# Substitutions in a Minibinder Against a VOC Domain Protein

The target was a VOC domain-containing protein from Bacilli.

Target sequence: MKTPIVNRMNTIFVHVADLEKSAGWYCKLLGQKVTEPVENPVYNVKMNGATGLTLDAGPYGERERPQAGLYPLFNLHTEDIQEAYSWMESEDFAVDPEITRFDDFSFFNVKDPDGHIIMICTG

Starting binder sequence: HLRKLKTERKERVSNPNPDYYQDVVIDTYVDDDGNLWGDVVITYHRVDGSGEPEEFRFFKKAR

Predicted complex (target, then binder):
Amino acid sequence: MKTPIVNRMNTIFVHVADLEKSAGWYCKLLGQKVTEPVENPVYNVKMNGATGLTLDAGPYGERERPQAGLYPLFNLHTEDIQEAYSWMESEDFAVDPEITRFDDFSFFNVKDPDGHIIMICTG
Amino acid sequence: HLRKLKTERKERVSNPNPDYYQDVVIDTYVDDDGNLWGDVVITYHRVDGSGEPEEFRFFKKAR
């Protein structure tokens, strides 16, 4: 059965306590300059694909402490898992102590400033 | 149609939250076009042994 919903994810929203800190963190991770000004409620991280990433600190300018989960929120791709891991470790990102490697899928996790888990993976 | 090729397991993988470690199981499938897919199951365990393990599962194209 066809539906009126298009099979495409538009935007991932990440709830953050400190918009400026998180914008800096995600822009550093993704090799971008932070676009000024960084002002509540949101910062839109530039993404190359069709799915956007929006950091959301809340509509009233007061930051809430987000409840970071145990599970990855989403994953990001790398063509070279060892290069990614080494670079992120050298930049003091809070990465796993080692890469988890399988034949056709390798990954490691990183914590963002609010403790959200992001998976960096191949595949 | 997906056909299962293999299962891989790694136990006691570190988690960014030091209160937990995780077990990871991946079942690899091939589709009719030859693409590889992974069915990934991650089971989280508290290091202190308390509580019930928690499971997180996702499916992705591997190649």

All structures and outcomes below were predicted by computation, not measured in the laboratory.

## 1. N15I

The binder's Asn15 lay in a loop, with unknown contacts because the starting design could not be placed reliably on the target. Isoleucine left predicted binding about the same. The placement remained uncertain, and the substitution was dropped.

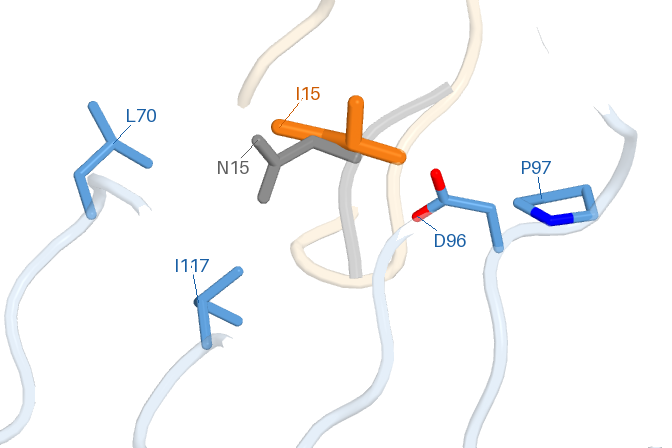
N15I, with the old side chain in gray, the new one in orange, and target Leu70, Asp96, Pro97 and Ile117 in blue. Each close-up shows one of several predicted models, with close polar atoms joined by dashes; the text follows the consensus of the predictions, so the two can differ.

## 2. S14P

Proline replaced the neighboring loop residue, Ser14, whose partners were also unknown. No appreciable change in affinity was expected. Proline restricts the backbone, but any stiffening here did not yield a defined complex.

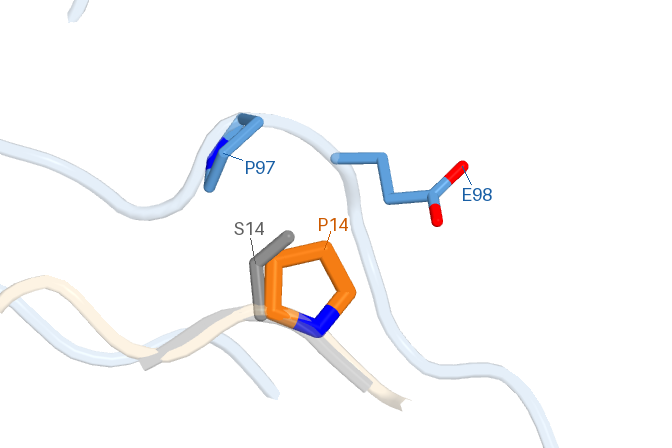
S14P beside target Pro97 and Glu98.

## 3. D39Y

In the binder's third strand, Asp39, which had no assignable contacts, became tyrosine. The mutant was predicted to bind about as well as the starting design. Trading a charge for an aromatic ring left the binding mode unresolved.

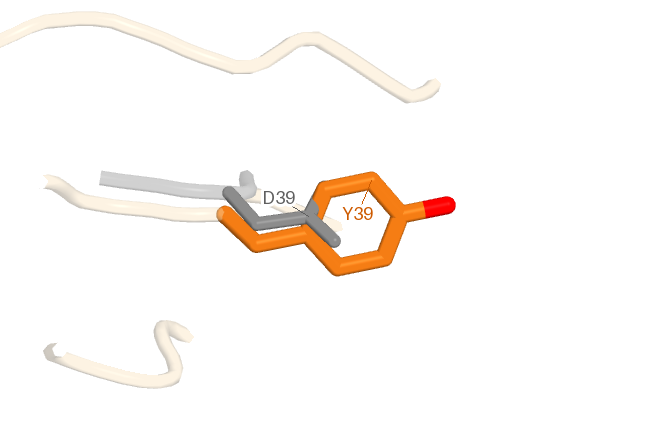
D39Y, with no target residue near enough to draw.

## 4. K61Y

Tyrosine next replaced Lys61, a residue of the binder's fourth strand with no established partner. Predicted binding was essentially unchanged, and again no dependable interface emerged.

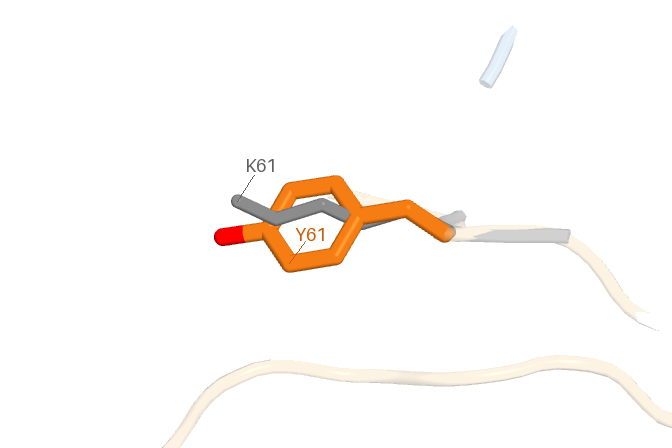
K61Y, with no target residue within drawing distance.

## 5. E8V

The binder's Glu8, in the first strand and with undetermined contacts, became valine. This substitution was predicted to weaken binding. Valine generally suits strands, so the glutamate side chain may have contributed something useful, although the uncertain structure could not show what.

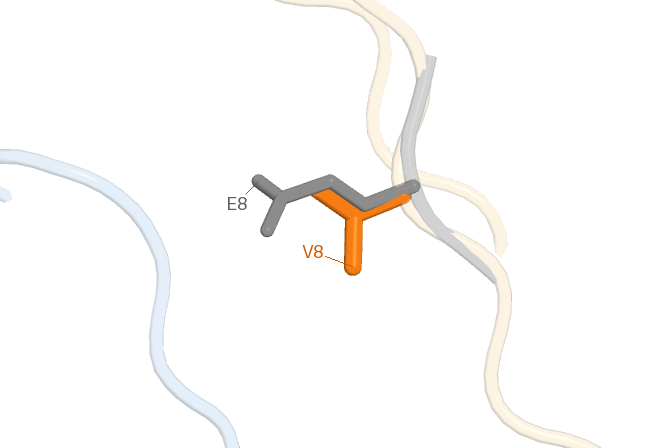
E8V, with the old binder superimposed on the new pose and no target residue near enough to draw.

## 6. R9W

The adjacent Arg9, likewise without known partners, was changed to tryptophan. Expected affinity stayed about level. The indole ring only grazed target Phe102, apparently burying too little surface to matter.

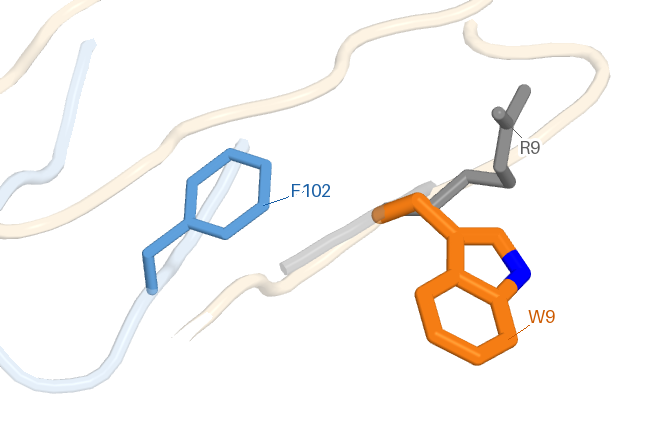
R9W with target Phe102.

## 7. E8K

Lysine reversed the charge of the binder's Glu8, whose surroundings were still undefined. The mutant was predicted to bind more weakly than the starting design. No trustworthy contacts were available to explain the loss.

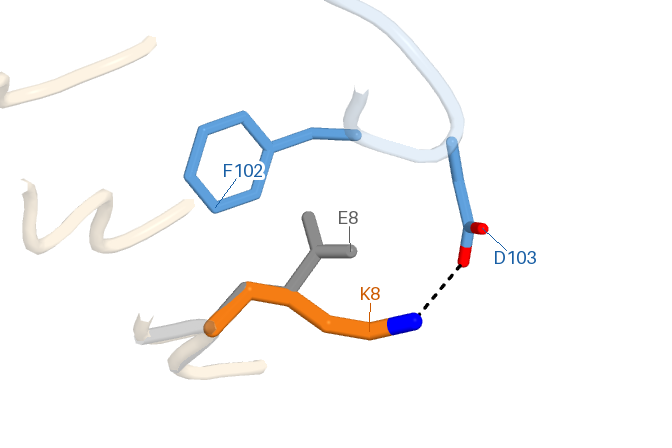
E8K near target Phe102 and Asp103.

## 8. I42F

Ile42, in the binder's third strand, had no reliably modelled contacts before it became phenylalanine. The effect on predicted binding was negligible. A larger hydrophobic side chain here did not settle the binder's position.

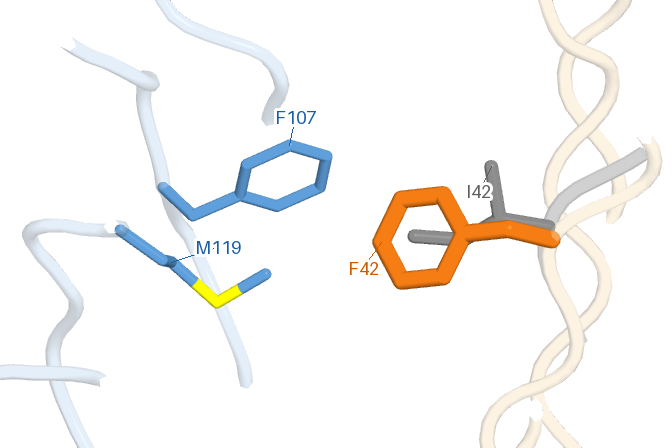
I42F with target Phe107 and Met119.

## 9. E8G

Glycine removed the side chain of the binder's Glu8, still without identified partners. The substitution was expected to reduce affinity. The complex stayed poorly defined, but losses with three dissimilar replacements suggested a role for glutamate itself.

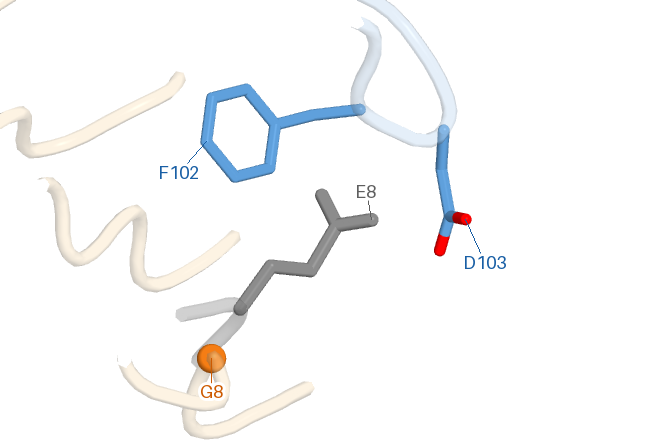
E8G beside target Phe102 and Asp103.

## 10. E54D

In the binder's fourth strand, Glu54, whose contacts were unresolved, was shortened to aspartate. Binding was predicted to stay much the same. Asp54 lay against target Tyr71 and hydrogen-bonded to it, with no evident net benefit. The starting sequence remained the best design so far.

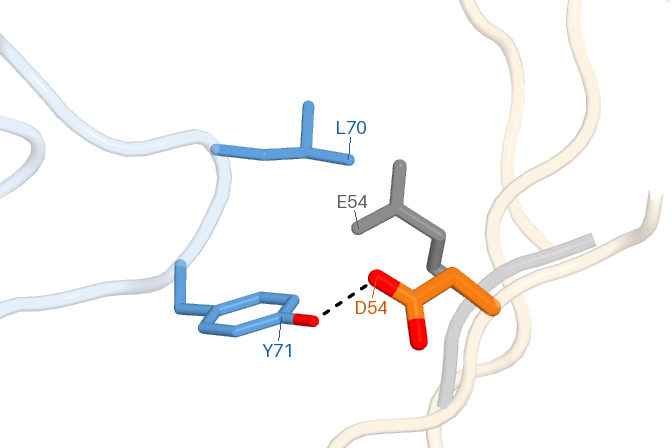
E54D with target Leu70 and Tyr71.

## 11. K60I

Isoleucine replaced Lys60, another fourth-strand residue without defined partners. This mutant was predicted to bind more tightly and became the best design so far. Ile60 rested against target Phe105 and Gly123. A branched hydrocarbon probably suited this aromatic surface better than a flexible, charged lysine, helping to seat the binder.

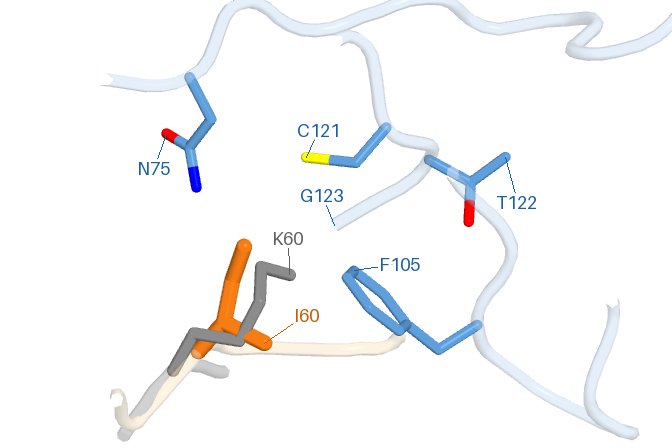
K60I among target Asn75, Phe105, Cys121, Thr122 and Gly123.

## 12. P16L

In the K60I background, the binder's loop residue Pro16, which touched target Lys111, became leucine. The substitution was predicted to improve binding greatly, and K60I/P16L was carried forward.

Leu16 contacted target Ala94, Val95, Asp96, Asn109 and Val110, and its backbone hydrogen-bonded to Asp96. The binder's Val13 and Val24 now met target Glu98 and Thr100, respectively, while its Ser14 backbone hydrogen-bonded to Glu98. Leucine reaches farther than proline and has a backbone NH, and both features may have helped the loop settle against the target.

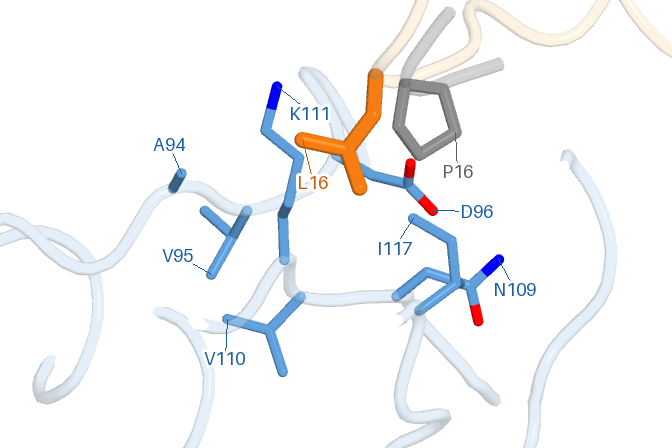
P16L among target Ala94, Val95, Asp96, Asn109, Val110, Lys111 and Ile117.

## 13. V40A

Val40, which leaned on target Phe105 from the binder's third strand, was trimmed to alanine. Weaker binding was predicted than for K60I/P16L. Ala40 kept no persistent contact with the target, presumably because a methyl group was too short to reach the ring.

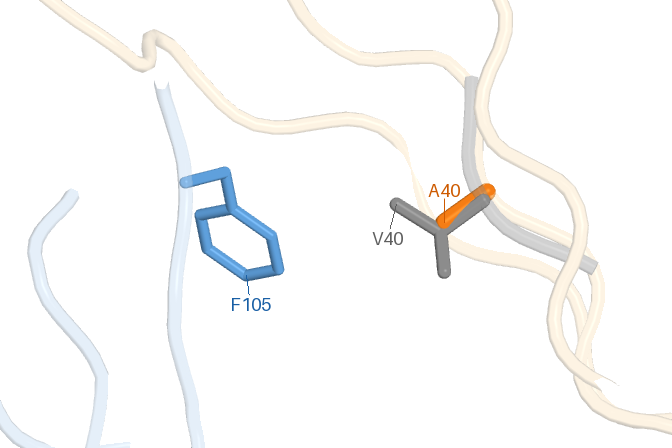
V40A with target Phe105.

## 14. E8P

In the best design so far, the binder's Glu8 touched target Phe102 and Asp103 and hydrogen-bonded to the Asp103 backbone, despite the nearby like charge. Substituting proline was predicted to impair binding severely.

Pro8 made no lasting target contact, and the binder's Lys6 and Lys10 lost their packing against Asp103 and Phe102, respectively. Its Arg9 and Glu11 reached Phe102 instead, and Arg9 formed a salt bridge with target Asp104. Besides removing the glutamate's hydrogen bond, proline probably distorted the strand.

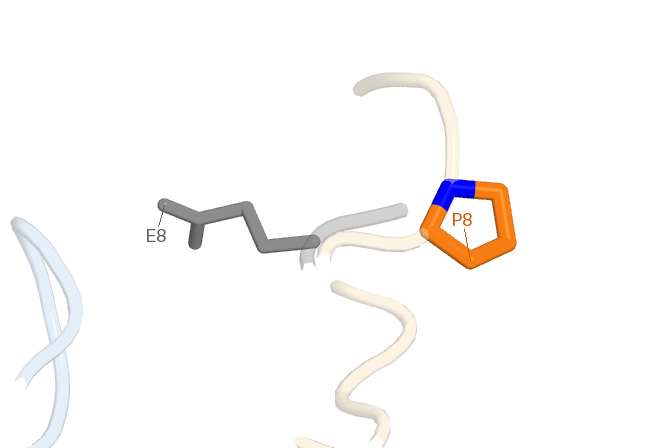
E8P, with the old binder overlaid on the new pose and no target residue close enough to show.

## 15. E8R

Arginine replaced the same Glu8, removing the like-charge pairing with target Asp103. Affinity was expected to fall, so glutamate was retained.

Arg8 touched target Phe102 and formed salt bridges with Asp103 and Asp104, and the binder's Thr28 hydrogen-bonded to Asp104. However, the bond to the Asp103 backbone disappeared, the binder's Lys6 lost its interactions with these aspartates, and its Leu36 left Asp104. Complementary charge apparently did not repay the loss of the arrangement that glutamate supported.

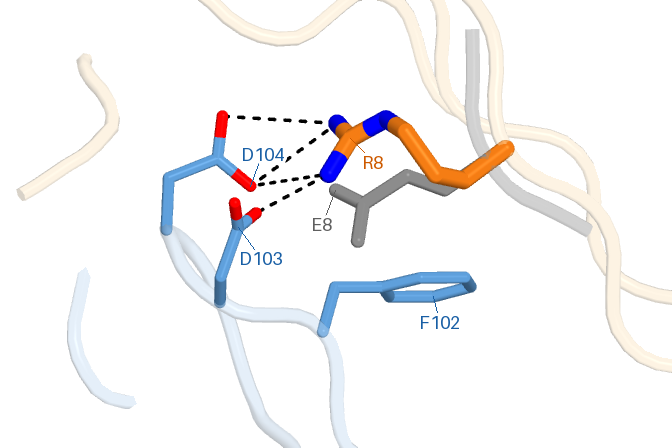
E8R with target Phe102, Asp103 and Asp104.

## 16. S14P

The binder's Ser14 now touched target Pro97 and hydrogen-bonded to Glu98 through both backbone and side chain. In this background, proline was predicted to strengthen binding, making K60I/P16L/S14P the best design so far.

Pro14 nestled against Pro97 and Glu98, although the hydrogen bonds and the binder's Val13 contact with Glu98 were lost. The same substitution had been neutral in mutant 2, so proline's rigidity and packing may have paid off only once Ile60 and Leu16 held the binder in place.

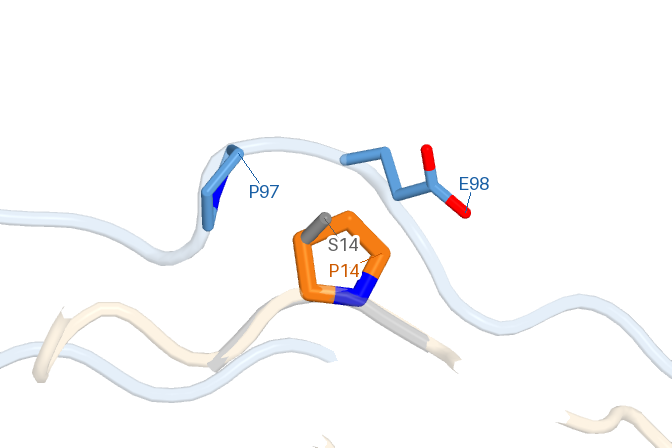
S14P in the K60I/P16L background, beside target Pro97 and Glu98.

## 17. L16D

Aspartate replaced the binder's Leu16, which contacted target Val95, Asp96, Asn109, Val110, Lys111 and Ile117. The mutant was predicted to bind far more weakly and was set aside. Asp16 formed a salt bridge with Lys111 but lost the packing and the backbone hydrogen bond to Asp96. A short carboxylate, costly to bury, was probably a poor match for this partly nonpolar patch.

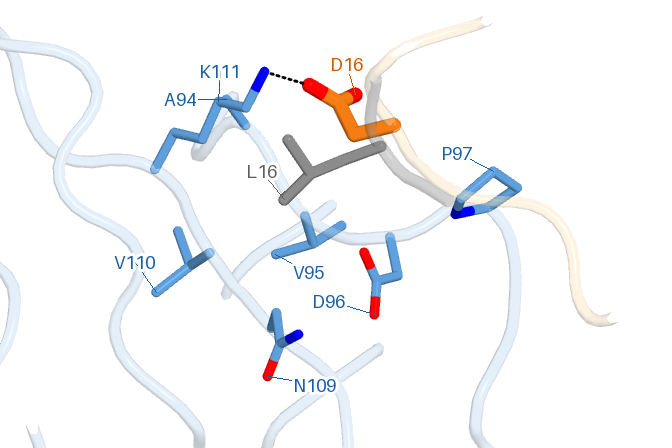
L16D among target Ala94, Val95, Asp96, Pro97, Asn109, Val110 and Lys111.

## 18. F58Y

Phe58, in the binder's fourth strand, lay against target Phe105 and Met119. Changing it to tyrosine was expected to reduce affinity. Tyr58 left those partners and merely brushed target Tyr71 and Pro72, while the binder's Glu54 lost its packing against Tyr71. The added hydroxyl was probably hard to accommodate in a hydrophobic site.

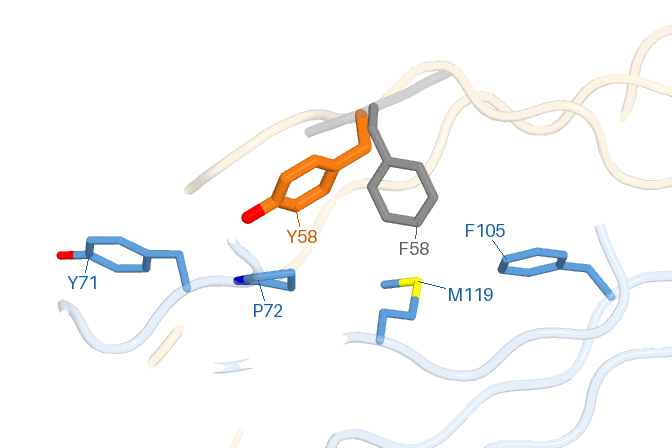
F58Y with target Tyr71, Pro72, Phe105 and Met119.

## The final design and the target's preferences

The best design overall was S14P/P16L/K60I, which had a well-defined modelled interface and was predicted to bind far more tightly than the starting design.

Final binder sequence: HLRKLKTERKERVPNLNPDYYQDVVIDTYVDDDGNLWGDVVITYHRVDGSGEPEEFRFFIKAR

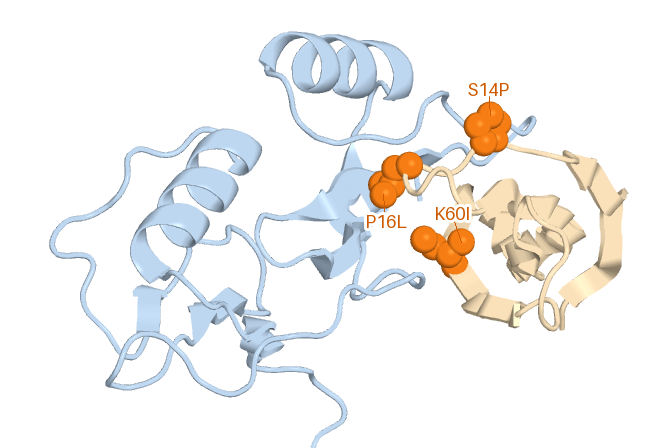
The final complex, with the target in pale blue, the binder in pale orange, and side chains that differ from the start as orange spheres.

The predictions favored a hydrophobic sheet face covering target Phe102, Phe105, Phe107 and Met119. The binder supplied it through Val24, Ile26, Val40, Ile42, Phe58 and Ile60. Here the preferred side chains were a branched hydrocarbon at position 60, valine over alanine at 40, and a ring without a hydroxyl at 58. Alongside, the binder's Tyr20, Tyr44, Glu54 and Phe56 covered the target loop from Leu70 to Pro72, although the aromatic residues in this group were never varied.

In the binder's loop, the predictions favored leucine at position 16 against target Val95, Val110 and Ile117, and proline at 14 once Leu16 and Ile60 were present. Beside target Phe102 and Asp103, they preferred glutamate at binder position 8 to every replacement tried, with Lys6 pairing with the target's nearby aspartates. They disfavored proline at strand position 8, aspartate at 16, and salt bridges gained at the expense of close packing and backbone hydrogen bonds.